Student: Which surface of the target does the binder cover?

Tutor: The target is a bacterial DUF3782 domain-containing protein. The binder lies along a long helix and reaches into a largely hydrophobic patch formed by neighboring helices, strands and loops. All binding outcomes here are predictions, drawn from computed models of the complex rather than from measurements.

Student: The target sequence is: MKKSDFDELKAIVHELAVAQQRTEMRVEELAEAQKRTEMRVEELATAMGKLAEAQQRTEMRVEELAEAQKRTEMRVEELATAMGKLAEAQQRTDTRLESFERRFMVQTGALGARWGLSSEEAFRQGMRAILQDVGFTAERFLAMDTTGHVFGRPEQIELDVVVKNGRVLVIELKSSLDKAHVYSFARKVEFYAQHTGRQVSRQLIIAPYVDKRAEEVAAQLGVEICTDIQTLA

The starting design, a 73-residue minibinder with two helices joined by a loop, is: DLKELLSLIVKFWGLGLRIQFLMRRVRRISARERASGSVSPRAQRRIDRLEDRIEITLAALAEVRDQILRFMR

Predicted complex (target, then binder):
């Protein structure tokens, strides 16, 4: 074998060794890249698992919100129903009260007197008008009680007085009557009689609500009480 | 005669005052119900009883009114 043929074979073997070394380096690079890819795929699988769990929690919370909304809608409907029932009851009462007031005004108008249902003064004015229409003298008595006969101190005394044919009737209207009112009224009538020199034929208190003790005191003092309970047979 | 007419007038006004008193009670109960925001069956029964008493009192008032009018004529 010539020396030159040996040198050519040696160069070819060297080039093959270099080429094989390059191939081994490329295979190693691909192996490392594959390892990195496998790590990234595993990281994605873990992240997808975490995302699935979060989505599952969100779905549960959405269901909880839907149930809470359903309960709220039921409570709102119940409230609306209760409000409707209250409005109906209020309207029924208002309608009946308006009817009562109209019927009362018609009856008072038939006697030529006009007054509202809400005031003692309106009733007092209506009483005086009716009494005057039928020929009575209806007057207000005003005088200073300088000695304190009625209340134990100087004070102005006011009474309603009706006179016809020399007969004197003293009247007081109260929306409610207790025994203190009866005592005070009796003293006012005494003061009136002393101040005017007139004899009082009758003393009347008109009241729709009367305490039982007031009735007892009135009987003792000769004071008449007029109420629809006592005046009806 | 005079005594009878005065008695009728006093009765008429007593009945009128009673109507006012009963209506005020109905208004107070109704106002409490409005303030509470709910209908109470007990309060409604009280209102019904008071309204029935108003009806009876209005009928009595009309009867006394008719007696006064006949007396004036």
């Amino acid at each position: 074998m010539k020396k030159s043929d040996f040198d050519e074979l040696k160069a070819i073997v060297h080039e093959l060794a270099v080429a094989q070394q390059r191939t081994e380096m490329r295979v190693e690079e691909l192996a490392e890249a594959q390892k990195r890819t496998e790590m990234r795929v595993e990281e994605l699988a873990t992240a997808m698992g975490k995302l699935a769990e979060a989505q599952q929690r969100t779905e549960m919370r959405v269901e909880e919100l839907a149930e809470a909304q359903k309960r709220t809608e039921m409570r709102v409907e119940e409230l609306a129903t209760a409000m409707g029932k209250l409005a109906e009851a209020q309207q029924r009462t208002d309608t009946r009260l308006e009817s009562f007031e109209r019927r009362f005004m018609v009856q008072t108008g038939a006697l030529g007197a006009r007054w509202g249902l809400s005031s003692e003064e309106a009733f007092r004015q209506g009483m005086r008008a009716i009494l005057q229409d039928v020929g009575f003298t209806a007057e207000r008595f005003l005088a200073m009680d300088t000695t304190g006969h009625v209340f134990g101190r100087p004070e102005q005394i006011e009474l309603d007085v009706v006179v016809k044919n020399g007969r004197v009737l003293v009247i007081e209207l109260k929306s409610s009557l207790d025994k203190a009112h009866v005592y005070s009224f009796a003293r006012k009538v005494e003061f009136y009689a002393q101040h005017t020199g007139r004899q009082v034929s009758r003393q009347l208190i008109i009241a729709p609500y009367v305490d039982k003790r007031a009735e007892e005191v009135a009987a003792q003092l000769g004071v008449e009480i007029c109420t629809d309970i006592q005046t009806l047979a | 005669d005079l005594k009878e007419l005065l008695s009728l007038i006093v009765k008429f006004w007593g009945l009128g005052l009673r109507i006012q008193f009963l209506m005020r009670r109905v208004r107070r109960i109704s106002a409490r119900e409005r303030a509470s925001g709910s209908v109470s069956p007990r309060a409604q029964r009280r209102i019904d009883r008071l309204e029935d008493r108003i009806e009876i009192t209005l009928a009595a008032l009309a009867e006394v009114r008719d007696q006064i009018l006949r007396f004036m004529r």

How do I tell their residues apart?

Tutor: Every residue we discuss numbered up to 73 is the binder's, and every higher one is the target's. Each variant is built on the running best and compared with it.

Student: What does L17M/E55D do?

Tutor: It is predicted to be neutral, so the starting design stays. In the first helix, L17 touches F123, L173 and P208, while methionine keeps only P208. In the second, the shorter aspartate retains F100 and the salt bridge to R103 but loses the one to R96. Together these losses appear tolerable.

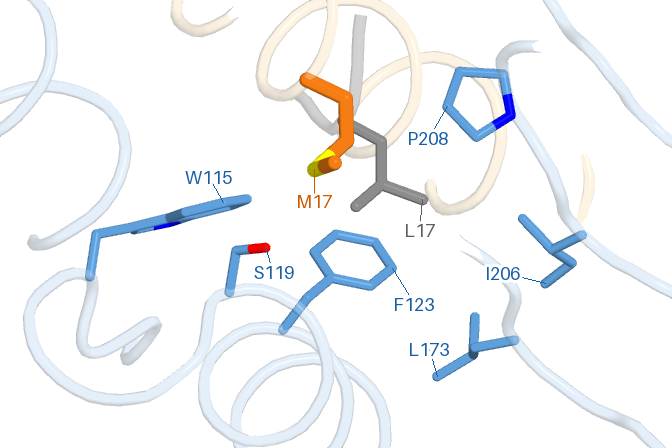
L17M near target F123, L173 and P208, with the old side chain gray, the new one orange and target residues blue. Dashes in these pictures mark polar contacts in a single prediction; a bond that most other predictions lack is treated as absent in the text.

Student: And W13F/F21R, both in the first helix?

Tutor: The calculation is indifferent to the pair. W13 spans F123, R124, M127, L173 and I206, whereas the smaller phenylalanine meets L117 and F123. F21 rests against Y209, and arginine finds no lasting partner. The contacts don't explain why this costs so little.

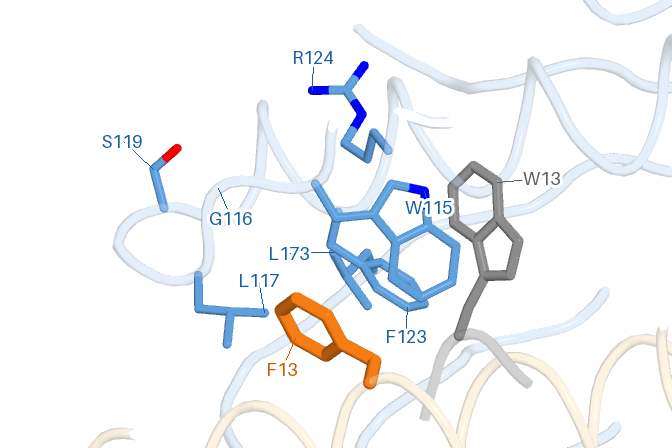
W13F with target L117, F123, R124 and L173.

Student: What about E51F, in the second helix?

Tutor: This is also predicted to be neutral. E51 touches F100 and forms a salt bridge with R96. Phenylalanine gives up the charge pairing but lies against T93, R96, L97 and F100, so nonpolar contact may compensate.

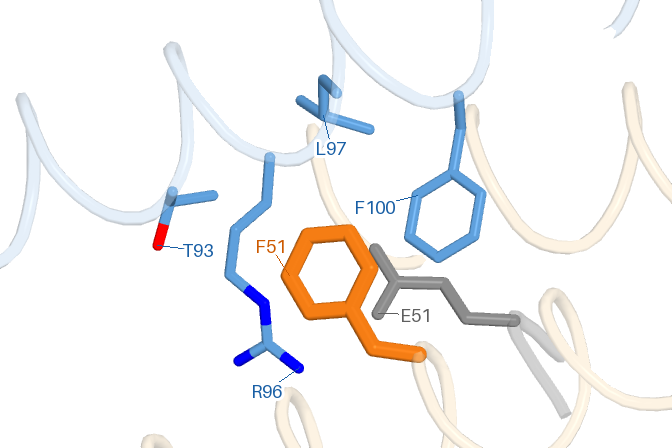
E51F with target T93, R96, L97 and F100.

Student: How does Q20E fare, in the first helix?

Tutor: It is neither favored nor disfavored. Q20 touches L117 in a target loop and hydrogen-bonds to its backbone. Glutamate loses that bond but stays against L117 and adds S118.

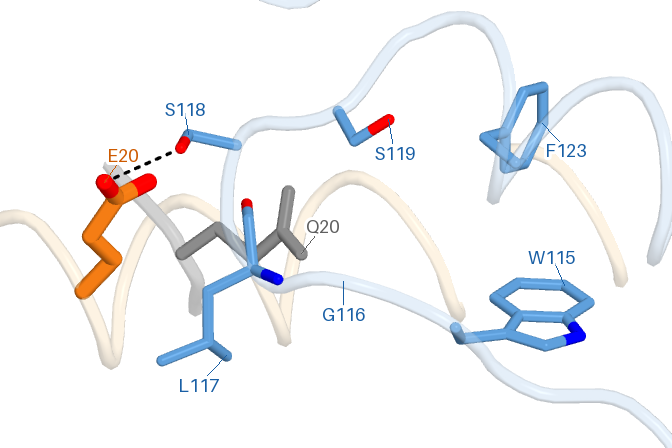
Q20E beside target L117 and S118.

Student: And Q20P?

Tutor: Neutral again, in the prediction. Proline leaves L117 and touches F104 instead. It usually disrupts a helix, lacking a backbone amide hydrogen, and the contacts don't show why it is tolerated here.

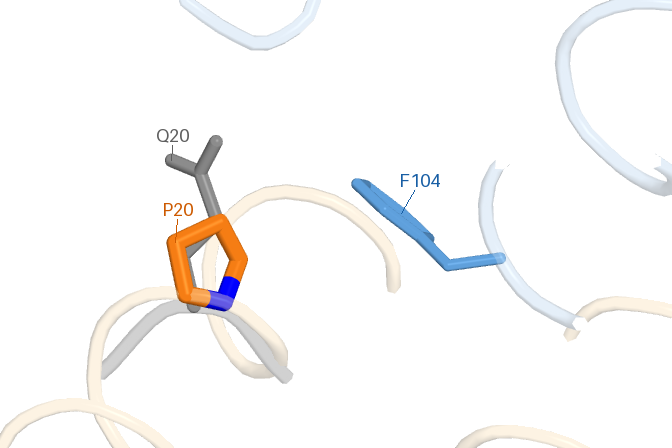
Q20P with target F104, the old binder laid onto the new pose.

Student: What of Q20L?

Tutor: The calculation has no preference. Leucine cannot make the side-chain hydrogen bond, but keeps L117 and reaches F123. That bond looks dispensable, and the new hydrophobic contact brings no evident gain.

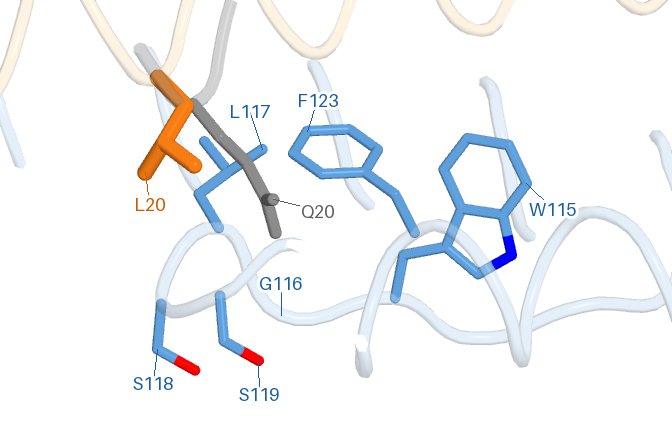
Q20L near target L117 and F123.

Student: What happens with V10I/S30Y, both in the first helix?

Tutor: The pair is predicted to be deleterious, so we keep the starting design. V10 sits against the strand residues L204, I206 and C226, and isoleucine trades L204 for L232. S30 hydrogen-bonds to Q90 through both side chain and backbone; tyrosine instead bonds to the backbone of Q90 and leans on Q90 and T93. The binder's V39 also loses K85. Extra bulk at either site could be responsible.

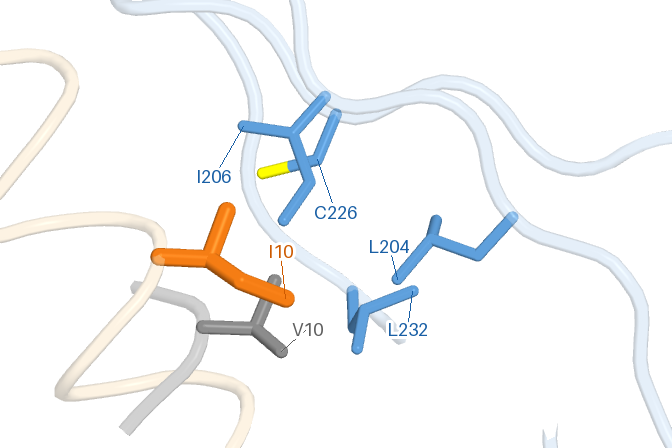
V10I with target L204, I206, C226 and L232.

Student: And I54V, in the second helix?

Tutor: It is predicted to be neutral. Valine is a carbon shorter but still reaches F100, apparently providing enough nonpolar surface for that ring.

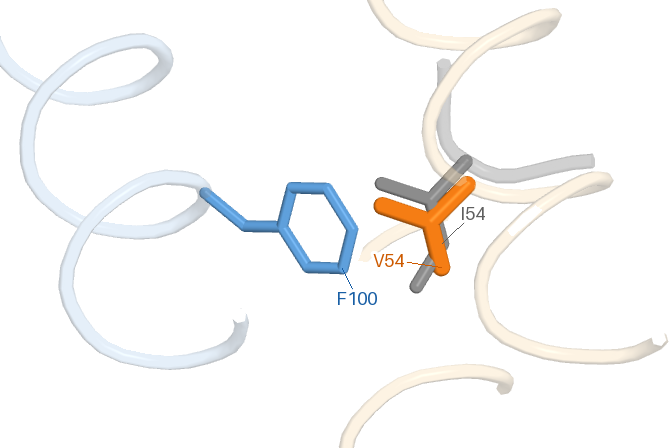
I54V beside target F100.

Student: What about G37R/I54L?

Tutor: The calculation rates it about level with the running best. Position 37, in the binder's loop, only grazes L86 as either glycine or arginine. Leucine meets F100 just as isoleucine does, suggesting that the exact aliphatic shape matters little.

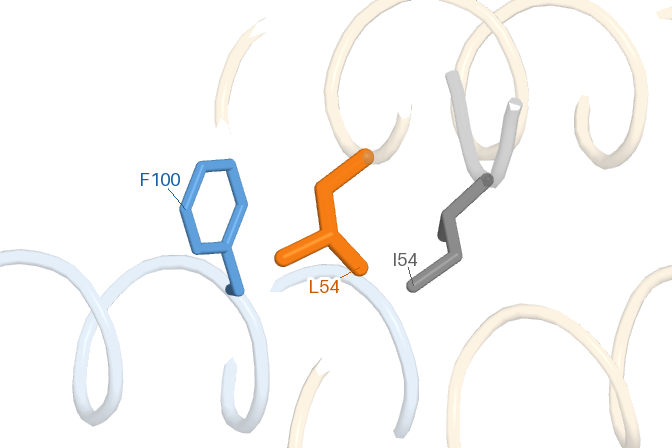
I54L beside target F100.

Student: How about Q20H?

Tutor: This too is predicted to be neutral, leaving the starting design in place. Histidine can donate a hydrogen bond as glutamine does, and it preserves the one to the L117 backbone while also touching S118. Keeping that bond does no better than losing it.

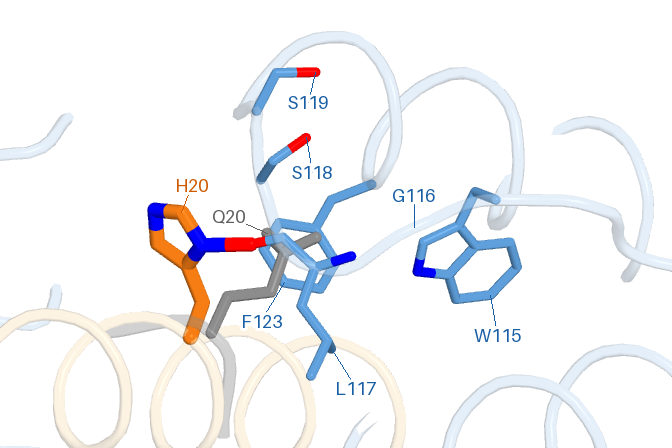
Q20H beside target L117 and S118.

Student: What does I9F/E55D give?

Tutor: It is favored by the calculation and becomes the running best. I9, in the first helix, touches I130 and L131. Phenylalanine keeps both and extends to W115 and M127, plausibly filling this hydrophobic patch more fully. D55 retains the glutamate's contact with F100 and its salt bridges to R96 and R103. The new contacts point toward F9, but neither substitution appears alone, so the credit belongs to the pair.

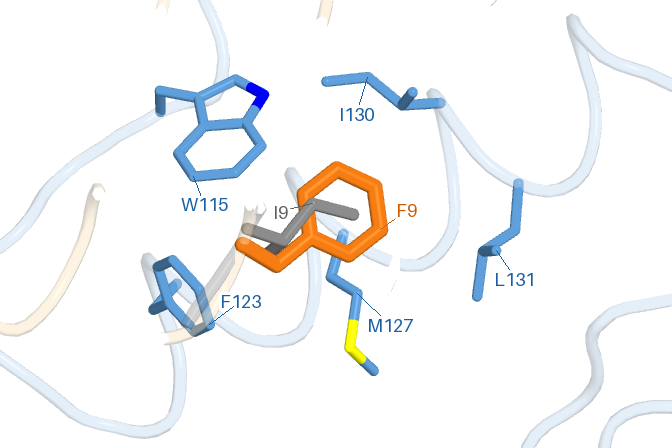
I9F with target W115, M127, I130 and L131, the old binder laid onto the new pose.

Student: With those carried forward, what does A62L do?

Tutor: It is predicted to be strongly deleterious. A62, in the second helix, lies against Q107. Leucine reaches T108 as well, but the binder's F12 loses T108, W13 loses L117 and E51 loses F100. I infer that there is little room here, and that the larger side chain disturbs how both helices sit.

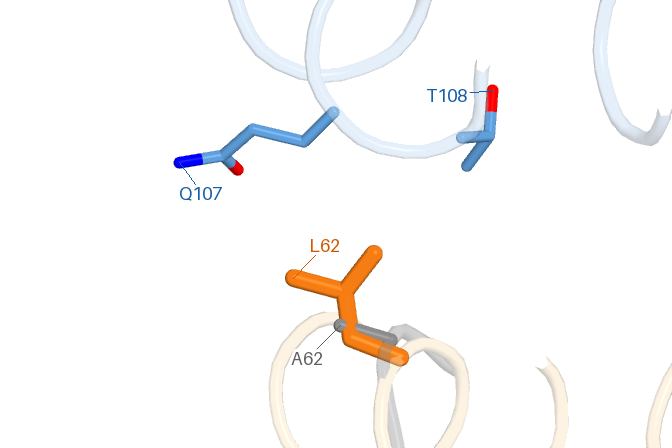
A62L with target Q107 and T108.

Student: And I19K/M72F?

Tutor: The calculation strongly disfavors it. In the first helix, lysine keeps the isoleucine's contact with F104 and gains a salt bridge to E101. At the end of the second, phenylalanine touches I130 as methionine does. Meanwhile the binder's F9 loses M127 and L131. A charge beside F104 may be costly, or the rigid ring may displace F9; this variant cannot separate the two.

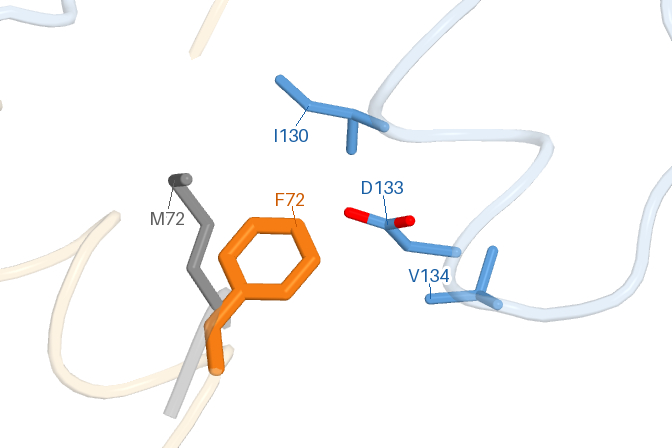
M72F near target I130, D133 and V134.

Student: What about V10A?

Tutor: It is predicted to be beneficial, and joins I9F/E55D in the running best. Before the substitution, V10 touches I206, A207, C226, T227 and D228. Alanine keeps only T227, while the binder's L6 gains C226. A smaller side chain may let the first helix settle more comfortably against the strands, and alanine also suits a helix better than valine does.

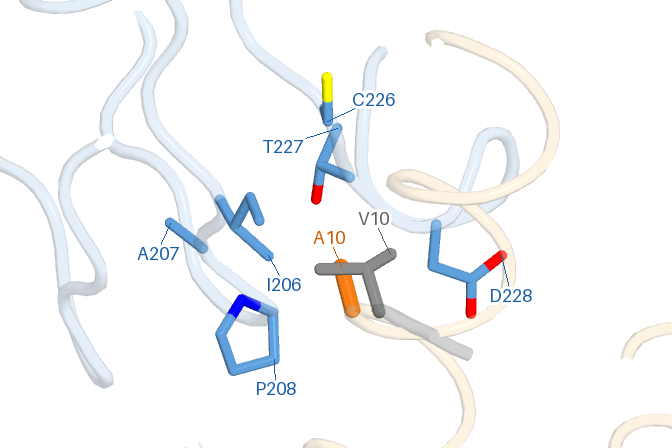
V10A with target I206, A207, C226, T227 and D228.

Student: On that background, how does S30W/S38P fare?

Tutor: It is strongly disfavored. Tryptophan lies against Q90 and T93 but loses the serine's hydrogen bonds to Q90. Position 38, in the loop, merely brushes L86 as serine and Q90 as proline. The binder's R34 also loses packing against Q90, and V39 loses K85. Both variants with a large ring at position 30 do worse, hinting that it should stay small, though each has another substitution, and proline could reshape the loop.

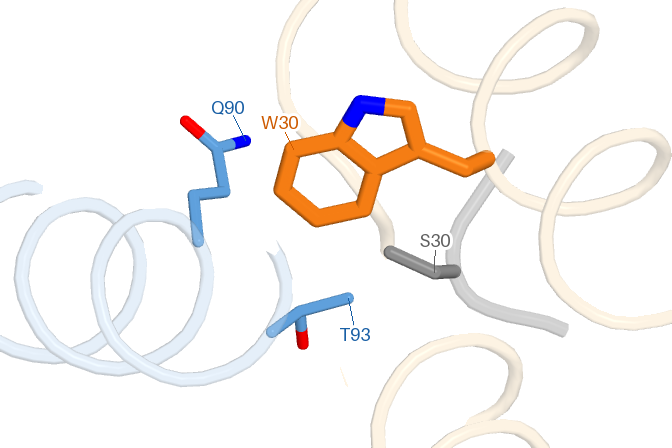
S30W with target Q90 and T93.

Student: And A10L/F12K?

Tutor: The pair is predicted to be highly deleterious. Leucine reaches beyond T227 to F123, I206, P208 and I229, while the binder's L6 loses I206 and C226. F12 nestles against T108, L111 and W115, whereas lysine only skims Q107, T108 and S119. Crowding at position 10 would fit the earlier variants, but replacing a well-packed ring with a charge could be just as damaging.

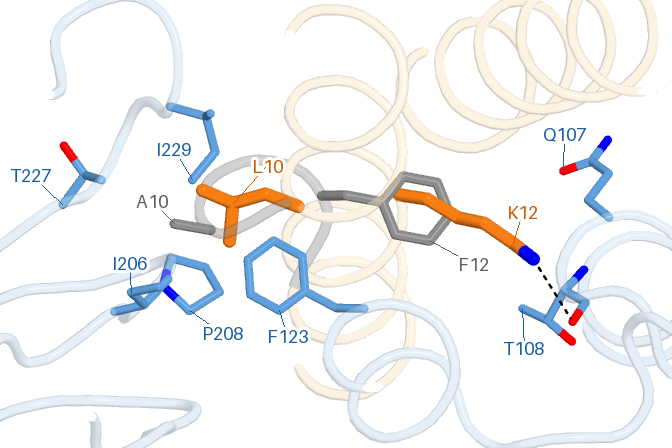
A10L/F12K with target Q107, T108, F123, I206, P208, T227 and I229.

Student: What does K3H/Q20E do?

Tutor: It is predicted to be neutral and is not carried forward. Near the binder's N-terminus, K3 hardly reaches R202, E224, I225 and C226, while histidine rests on C226. Q20 now touches S118; glutamate hydrogen-bonds to it and adds L117. Neither addition brings an evident gain.

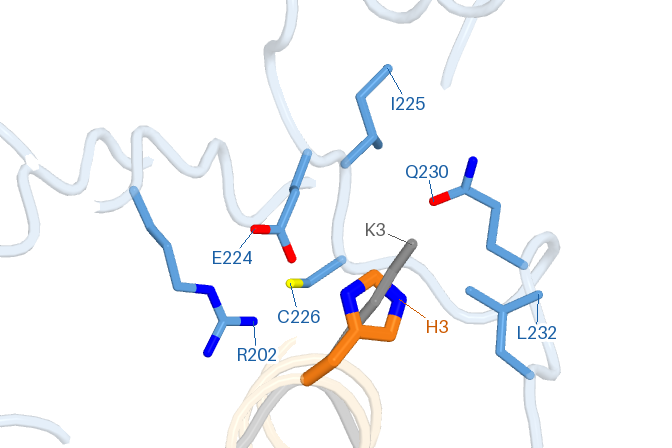
K3H near target R202, E224, I225 and C226.

Student: Which design comes out best overall?

Tutor: The one carrying I9F/V10A/E55D, which the calculation strongly favors over the start, with a confidently modeled interface. Its sequence is: DLKELLSLFAKFWGLGLRIQFLMRRVRRISARERASGSVSPRAQRRIDRLEDRIDITLAALAEVRDQILRFMR

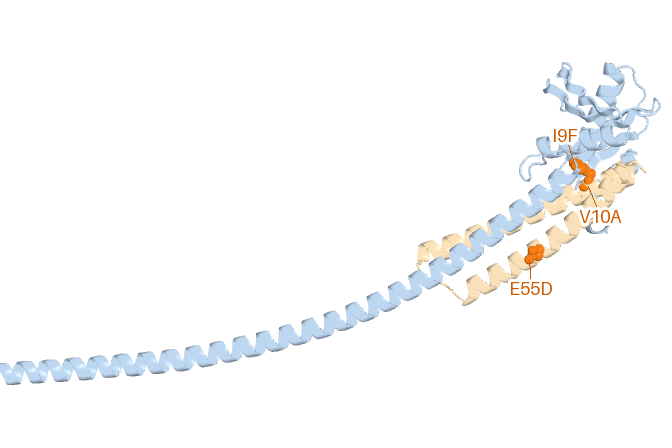
The final complex, with the target pale blue, the binder pale orange and side chains that differ from the start as orange spheres.

Student: So what does this target want from a binder?

Tutor: The predictions favor hydrophobic side chains along both helices, sized to the space available. In the first helix of the final model, F9 meets W115, F123 and M127, F12 meets T108, L111 and W115, and L6 lies against L131, I206 and C226. W13 covers F123 and L173, though a variant with phenylalanine there holds level. Along the target's long helix, the binder's I19, M23, I54, L58 and L61 cover the stretch from L97 to F104. Polar partners complete the surface: S30 and R34 hydrogen-bond to Q90, and the acidic E51 and D55 pair with R96 and R103.

The clearest preferences, each resting on a single substitution, are for alanine over valine at position 10 and alanine over leucine at 62. Position 20 accepts varied chemistry, 51 takes an acid or an aromatic ring, and 54 takes different aliphatic shapes. On the weaker evidence of paired substitutions, the predictions favor phenylalanine at 9 with aspartate at 55, and argue against lysine at 12 or 19, large rings at 30, proline at 38 and phenylalanine at 72. Above all, they warn against adding bulk where the fit already looks close, since a side chain can gain contacts while its neighbors lose theirs.